The target is an F5/8 type C domain-containing protein from Percomorphaceae.

Target sequence: ILYKGDSCSVPLGMENGLIEDRRISASSVNSNWYFGAWSPFFARLNKQGAVNAWQAKYRDMKQWLQVELPDVMKITGIVTQGAKSLGKEMYVTTYTLKYSDNGIHWRDYAEDEDRPIFFGNTDNNEHVKNFIYPPIFSRFIRIIPRTWMGSITLRVELLGCNFE

Starting nanobody sequence: QVQLQESGGGLVQAGGSLRLSCAVSGSNFIIAVTDWYRQAPGKQRELVASLDFDGDTRYADSVKGRFTITRDNAKNTVYLQMNSLKPEDTAVYYCHAMVANLGNLDDVTDYWGQGTQVTVSS

Structure prediction before any mutation:
């Protein structure tokens, strides 16, 4: 049973599968002839395997990974991870966030007049946690990569709780 | 257990073209990166062109627009098409590959070919 209120920082269901595959989508998906697609529903923290993350098809600032939560949730943190394939380390080094109640009309997450840029990973495997303060109250969230090493490649977990 | 066999070198007049090939053979492998390096007499070996598994290429400034690296995945062969050759392109050209073992795809080992001479006469 999850505590509500001050300890609102529990995993929302990427790693453990509570967030179903169908709720995870992306702007584009890279695939290769040998291993297949780096599908958005692989973007789960600590996922293992030969193809174990989401990877965008294009390396530009127009890419996003979208997570639809089962309900409107209080989102207080995000943990990111990169991946490694055939010796190539790949990870997002900075990103921004967007959120939406309906998956159609999006707002930029900002703490002040400037939209905050979150510092992400510096290697392919370590977790990097960012606090989201003030919290996002939303059903949909998009991670928008801004800079990266290798390719745009993500594993992620959202932190938060149900809210009253 | 992986071997690289280069071919296609030789003598060519300035302005001409050559196509180098590097066949990668062995068992239970996948090619992660292939590169061409060159070394002229008295100079350090330099990267000429690189092609990774995702199809991304990189070229030395001195060959951009003239050289093209490509790959035939079915044949495990990488090519370097060299156009508009200049005398300064004269060098021994080396194939280099980073190769993963299918039993452990994070175990990546590099291999070098024997080199092939390219001589561009004026």
């Amino acid at each position: 049973i999850l505590y509500k209120g001050d300890s609102c920082s529990v995993p929302l269901g990427m790693e453990n599968g509570l967030i179903e595959d169908r709720r995870i989508s992306a702007s584009s998906v890279n695939s290769n002839w040998y291993f297949g697609a780096w599908s958005p529903f692989f973007a789960r923290l600590n996922k293992q395997g030969a193809v174990n993350a989401w990877q965008a098809k294009y390396r530009d600032m127009k890419q996003w990974l979208q997570v639809e939560l089962p309900d409107v949730m209080k989102i207080t943190g995000i943990v990111t991870q990169g991946a490694k394939s055939l010796g190539k380390e790949m990870y997002v080094t900075t990103y921004t966030l967007k959120y939406s109640d309906n998956g159609i009309h999006w707002r930029d997450y900002a703490e002040d007049e400037d939209r905050p840029i979150f510092f992400g990973n510096t290697d392919n495997n370590e977790h990097v946690k960012n606090f989201i303060y003030p919290p996002i109250f939303s059903r949909f969230i998009r991670i928008i990569p801004r800079t990266w090493m290798g390719s745009i490649t993500l594993r992620v977990e959202l932190l938060g709780c149900n809210f009253e | 257990q992986v071997q690289l066999q280069e071919s296609g070198g030789g003598l060519v007049q300035a302005g001409g073209s050559l196509r180098l090939s590097c066949a990668v053979s062995g068992s239970n492998f996948i090619i992660a990166v292939t590169d061409w390096y060159r070394q002229a007499p008295g100079k350090q070996r330099e990267l000429v062109a690189s092609l990774d598994f995702d199809g991304d290429t990189r070229y030395a400034d001195s060959v951009k627009g003239r050289f093209t690296i490509t790959r035939d995945n079915a044949k495990n062969t990488v090519y370097l098409q060299m156009n508009s050759l200049k005398p300064e392109d004269t060098a021994v050209y080396y194939c280099h590959a980073m190769v993963a073992n299918l039993g452990n795809l994070d175990d990546v080992t590099d291999y070098w070919g024997q080199g092939t001479q390219v001589t561009v006469s004026s």

All structures and binding effects described here are computed predictions, not measurements.

Think of D56G as a predicted downgrade to binding relative to the starting design, which serves as the parent until a variant improves on it. The binder's Asp56, in CDR2, forms salt bridges with target Arg59 and Lys88. Glycine has no side chain to offer either residue, which may explain the loss, although the variant cannot be placed reliably on the target.

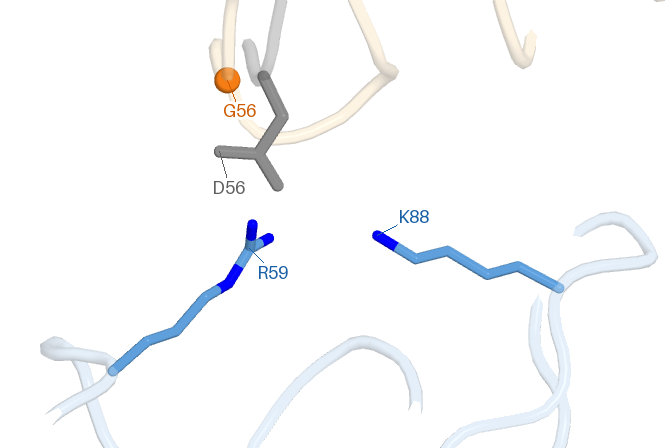
Close-up of D56G, with the old side chain in gray, the replacement in orange, and target Arg59 and Lys88 in blue. In every panel, a dashed line is a polar contact in that particular model; the discussion ignores those that don't recur across predictions.

In the D56K variant, predicted recognition of the target is poorer than in the parent. Lysine would put a positive charge where aspartate pairs with target Arg59 and Lys88. Repulsion is a reasonable inference, but the binding position is too uncertain to show it.

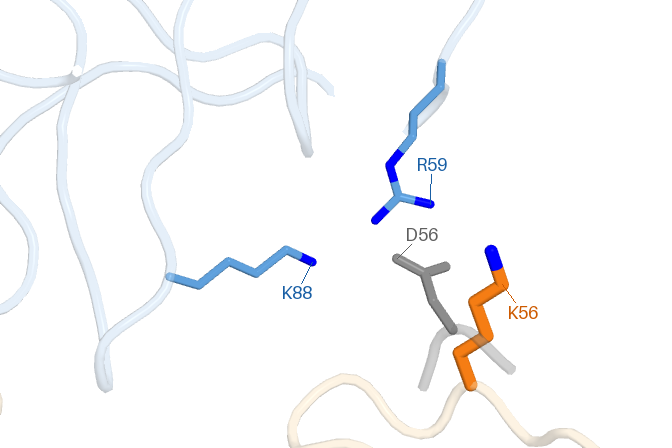
D56K beside target Arg59 and Lys88.

The likely effect of L105W is weaker modelled binding. The binder's Leu105, in CDR3, rests against target Phe35 and Leu86. Tryptophan is also hydrophobic, but its broad, rigid ring may fit this spot less well. No dependable arrangement of the complex emerges, and Leu105 stays.

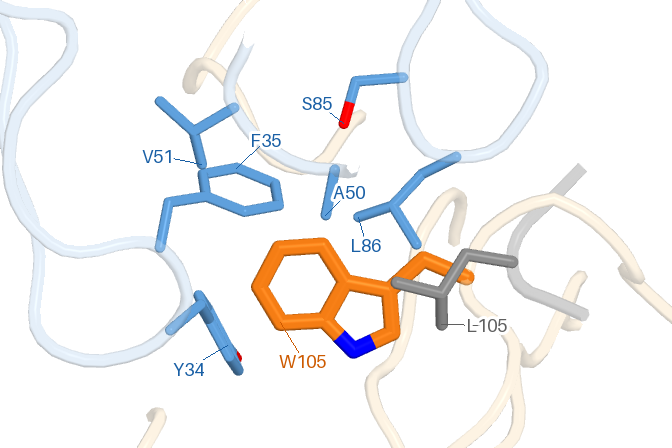
L105W with nearby target residues, including Tyr34, Phe35 and Leu86.

With D56N, binding is predicted to weaken. Asparagine keeps roughly the shape of aspartate but cannot form its salt bridges with target Arg59 and Lys88. The variant's own contacts are unresolved, but the result suggests that a short side chain here benefits from a negative charge.

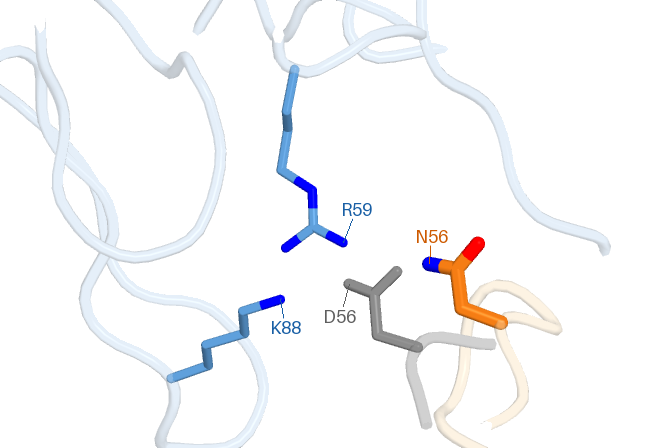
D56N next to target Arg59 and Lys88.

Think of I30F as an expected step down in binding. The binder's Ile30, in CDR1, lies against target Tyr34 and Phe35. Aromatic neighbors do not guarantee room for another ring, and phenylalanine may be too bulky here. That remains an inference, since the variant has no well-defined placement.

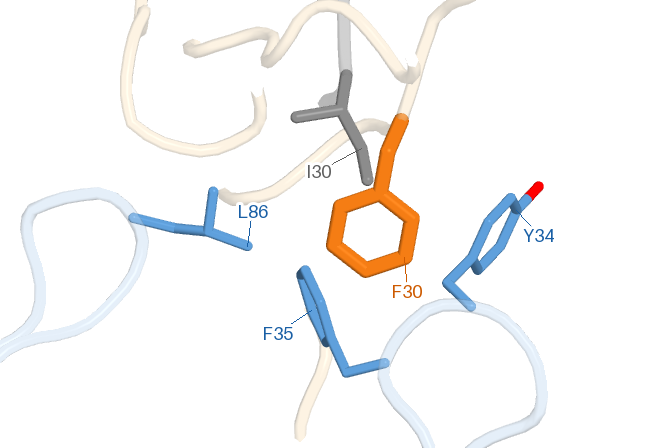
I30F with target Tyr34, Phe35 and Leu86.

In the I30L/D56W/R58D variant, predicted recognition improves over the parent, and all three replacements carry forward. The binder shifts on the target. Its Leu30 keeps the contacts with target Tyr34 and Phe35 and also reaches Trp33. Binder Trp56 gives up the aspartate's salt bridges, spreads across target Asn30, Gln55 through Arg59, and Ser151, and hydrogen-bonds to Gln55. Binder Asp58 forms a salt bridge with target Arg59, whereas Arg58 had no lasting contact.

Nearby, binder Asp54 trades its salt bridge with target Lys88 for a backbone hydrogen bond with Asn30 and a hydrogen bond with Asn32, while binder Asp52 settles against Lys88. Moving the acid to position 58 plausibly keeps target Arg59 paired and frees position 56 to cover more surface, but this variant cannot divide the credit among its replacements.

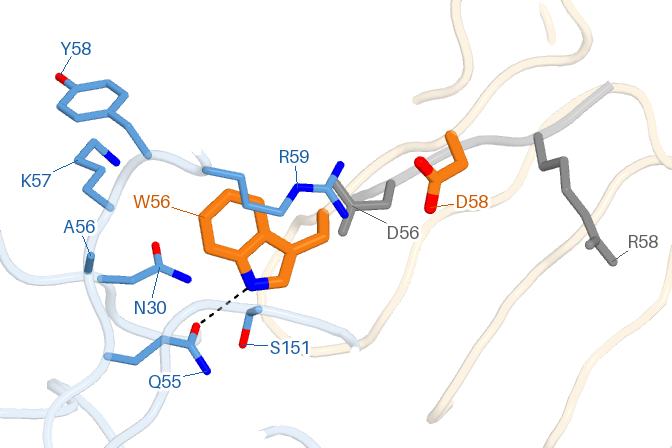
D56W and R58D with target Asn30, Gln55 through Arg59, and Ser151.

The likely effect of L30F/F53R/D54N is that computed binding gets much weaker. In the parent, binder Leu30 and the CDR2 residue Phe53 both lean on target Trp33, Tyr34 and Phe35, with Phe53 also meeting Asn32 and Leu86. Binder Asp54 hydrogen-bonds to target Asn30, Asn32 and Trp38. The variant brings bulk and a positive charge to a largely hydrophobic patch and neutralizes the aspartate. Any of these could hurt, and there is no trustworthy model of the complex to separate them.

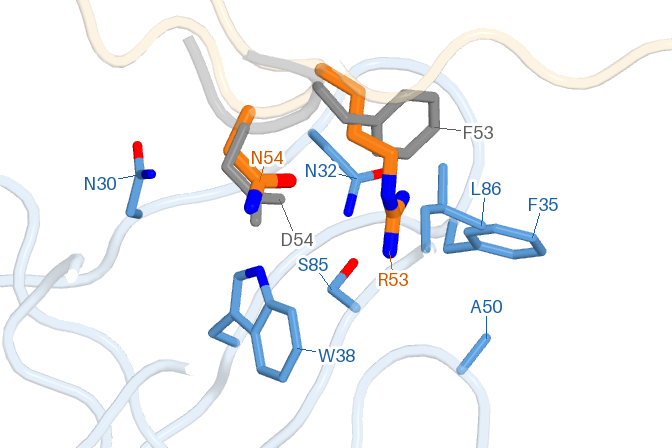
D54N and F53R laid onto the parent's pose, near target residues including Asn30, Asn32, Phe35, Trp38 and Leu86.

With G103S, predicted binding improves, and the variant becomes the parent. Neither glycine nor serine at this CDR3 position holds a steady contact with the target, but the neighboring binder Leu102 now meets target Tyr34. Serine allows fewer backbone conformations than glycine, so it may help by favoring a loop shape that presents Leu102.

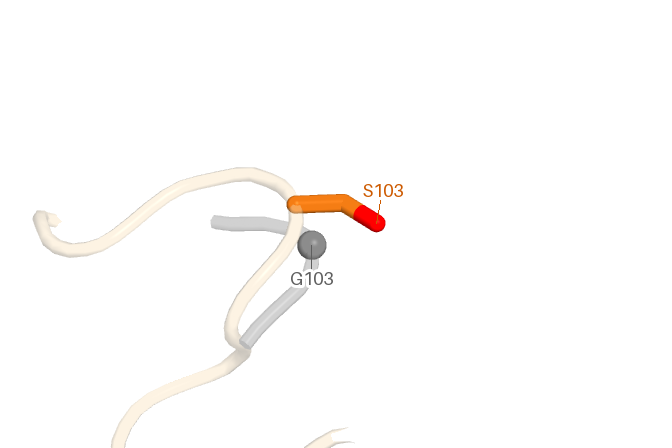
G103S, with no target residue close enough to draw.

Think of D54N alone as a large downgrade to predicted binding. The parent's Asp54, in CDR2, has a backbone hydrogen bond with target Asn30 and further hydrogen bonds with Asn32, Trp38 and Ser85, and it also rests against Trp38. Asparagine removes the charge and swaps an acceptor oxygen for a donor group. The variant cannot be positioned with confidence, but such a loss from so similar a shape suggests that this polar site needs a carboxylate.

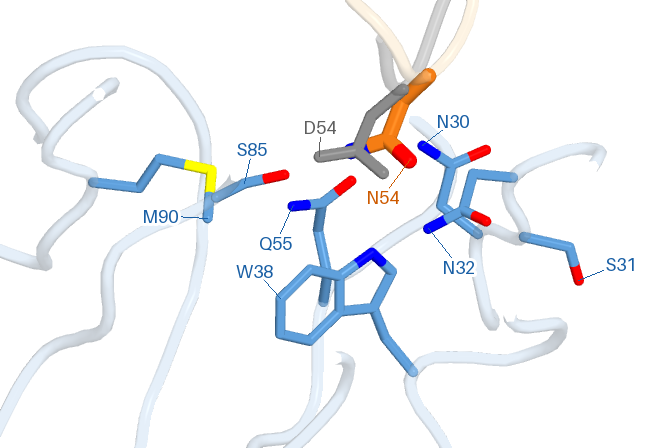
D54N laid onto the parent's pose, among target residues including Asn30, Asn32, Trp38 and Ser85.

In the V33S variant, modelled recognition is poorer than in the parent. This CDR1 position makes no persistent target contact with either side chain. Elsewhere, binder Asp54 loses its packing against target Trp38 and its hydrogen bond to Ser85. Binder Asp52 exchanges packing against target Lys88 for a salt bridge with Arg59, and binder Val108 gains contact with target Leu86. Val33 may therefore support the binding loops indirectly, and it is retained.

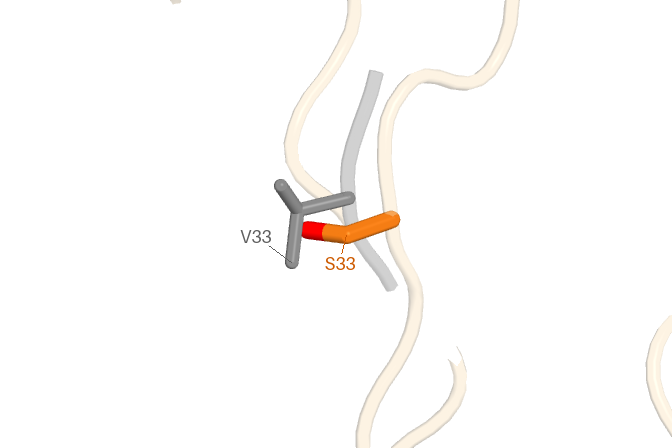
V33S, with no target residue near enough to appear.

The expected effect of L30I/W56D/D58R is much weaker binding. These replacements restore the starting residues while keeping Ser103. Binder Ile30 reaches only target Tyr34 and Phe35, losing Trp33 and Leu86. The broad footprint of binder Trp56 gives way to salt bridges with target Arg59 and Lys88, and binder Arg58 has no stable partner. Binder Asp54 also returns to target Lys88 at the expense of Asn30 and Asn32. The restored salt bridges apparently do not make up for the lost packing and hydrogen bonds.

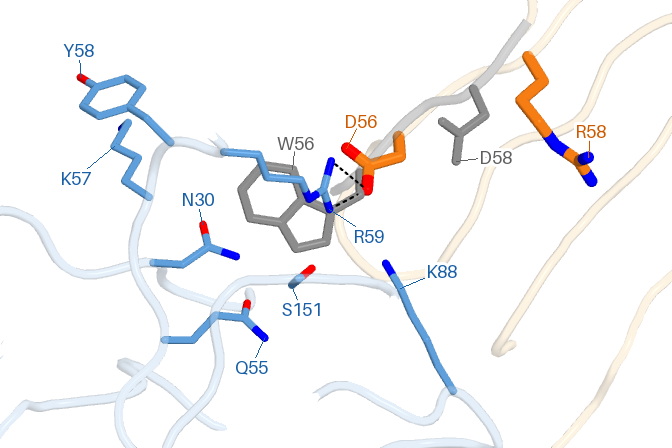
W56D and D58R with target residues including Gln55, Tyr58, Arg59 and Lys88.

With M98L, computed binding weakens sharply. Neither methionine nor leucine at this CDR3 position engages the target steadily. Even so, binder Asp54 loses its hydrogen bond to target Ser85, and binder Trp56 and Ala100 lose their packing against target Gln55 and Leu86, respectively. Binder Val108 picks up contact with Leu86. Methionine may brace the loops in a way that branched leucine cannot, though the contacts do not fully explain so large a loss.

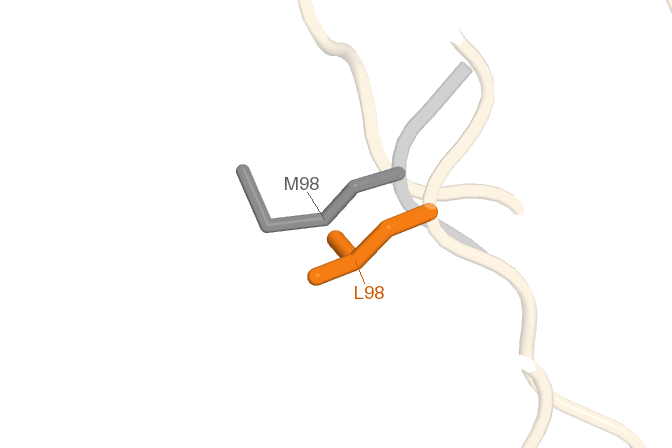
M98L, with no target residue within drawing range.

Think of L30I by itself as a major predicted downgrade. Binder Leu30 touches target Trp33, Tyr34, Phe35 and Leu86, while isoleucine keeps only Tyr34 and Phe35. Binder Asp54 and Ala100 also lose their links to target Ser85 and Leu86, respectively, as binder Val108 moves against Leu86. Because the two side chains are isomers, shape is the probable cause: branching next to the backbone seems to fit this patch less well. This comparison isolates the value of Leu30, which stays.

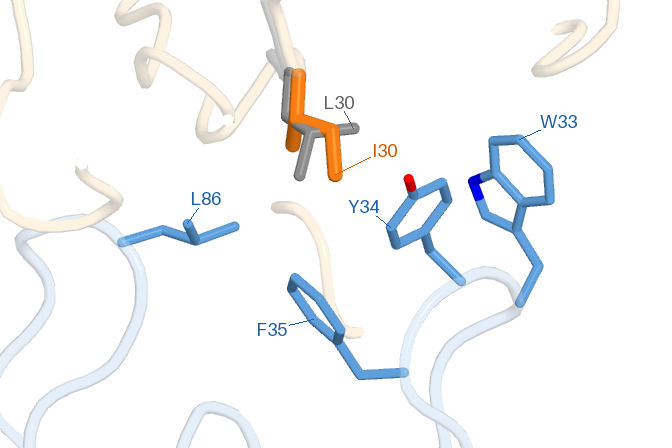
L30I against target Trp33, Tyr34, Phe35 and Leu86.

In the L30I/W56D/N101P variant, predicted recognition is far poorer than in the parent. Binder Ile30 retains only target Tyr34 and Leu86, and binder Asp56 replaces the tryptophan's wide contact with salt bridges to target Arg59 and Lys88. Binder Asp54 loses its hydrogen bonds with target Asn30, Asn32 and Trp38. Position 101, in CDR3, has no consistent contact before or after. Since L30I is very costly alone, the separate effects of the other replacements remain unknown.

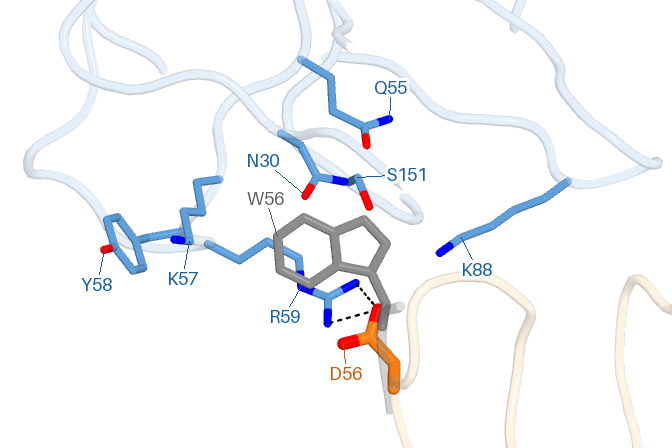
W56D with target residues including Asn30, Gln55, Arg59 and Lys88.

The likely effect of V108N is stronger modelled binding, and the replacement is kept. Valine and asparagine at this CDR3 position both only graze target Leu86 and Gly87. A polar side chain may be better suited to the edge of the interface, but the contacts do not explain the gain.

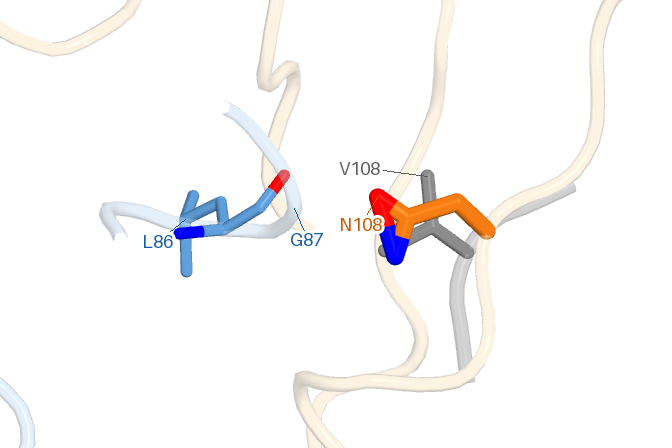
V108N beside target Leu86 and Gly87.

The best design overall carries I30L/D56W/R58D/G103S/V108N. It is predicted to bind far better than the starting nanobody, with moderate confidence in the modelled interface.

Final sequence: QVQLQESGGGLVQAGGSLRLSCAVSGSNFLIAVTDWYRQAPGKQRELVASLDFDGWTDYADSVKGRFTITRDNAKNTVYLQMNSLKPEDTAVYYCHAMVANLSNLDDNTDYWGQGTQVTVSS

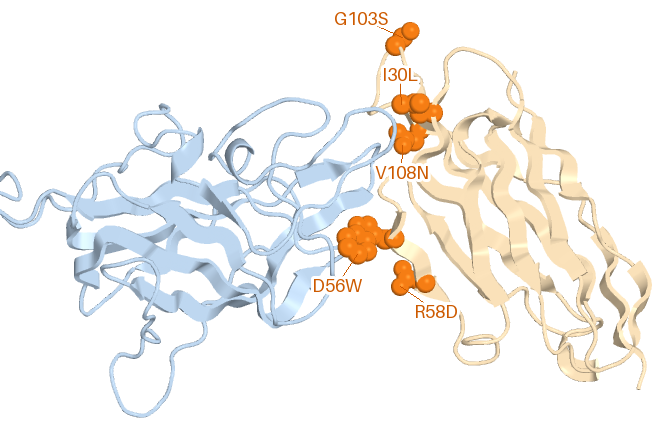
The whole final complex, with the target in pale blue, the binder in pale orange, and side chains that differ from the start as orange spheres.

The predictions favor a binder that covers target Trp33, Tyr34, Phe35 and Leu86 with hydrophobic side chains of suitable shape. Leucine at binder position 30 has the clearest support. Binder Phe53 spans the same patch, helped by Ala32, Ala100, Leu102 and Leu105, while framework Asn73 hydrogen-bonds to target Trp33.

In CDR2, they favor aspartate at position 54 for the polar site formed by target Asn30, Asn32, Trp38 and Ser85. They also favor tryptophan at 56, along the target loop from Gln55 to Arg59, with aspartate at 58 paired to Arg59, although these two are supported only as part of a combination. Binder Thr57 adds a backbone hydrogen bond with target Arg59, and binder Asp52 and Asp106 pair with target Lys88 and Lys84, respectively, but none of these positions has been varied.

Away from the main contacts, the predictions favor keeping binder Val33 and Met98 and adopting Ser103 and Asn108. They argue against phenylalanine at 30, tryptophan at 105, and glycine, lysine or asparagine in place of the starting Asp56. They also warn against assuming that a conservative replacement is safe, since L30I, D54N and M98L each bring a large predicted loss of binding.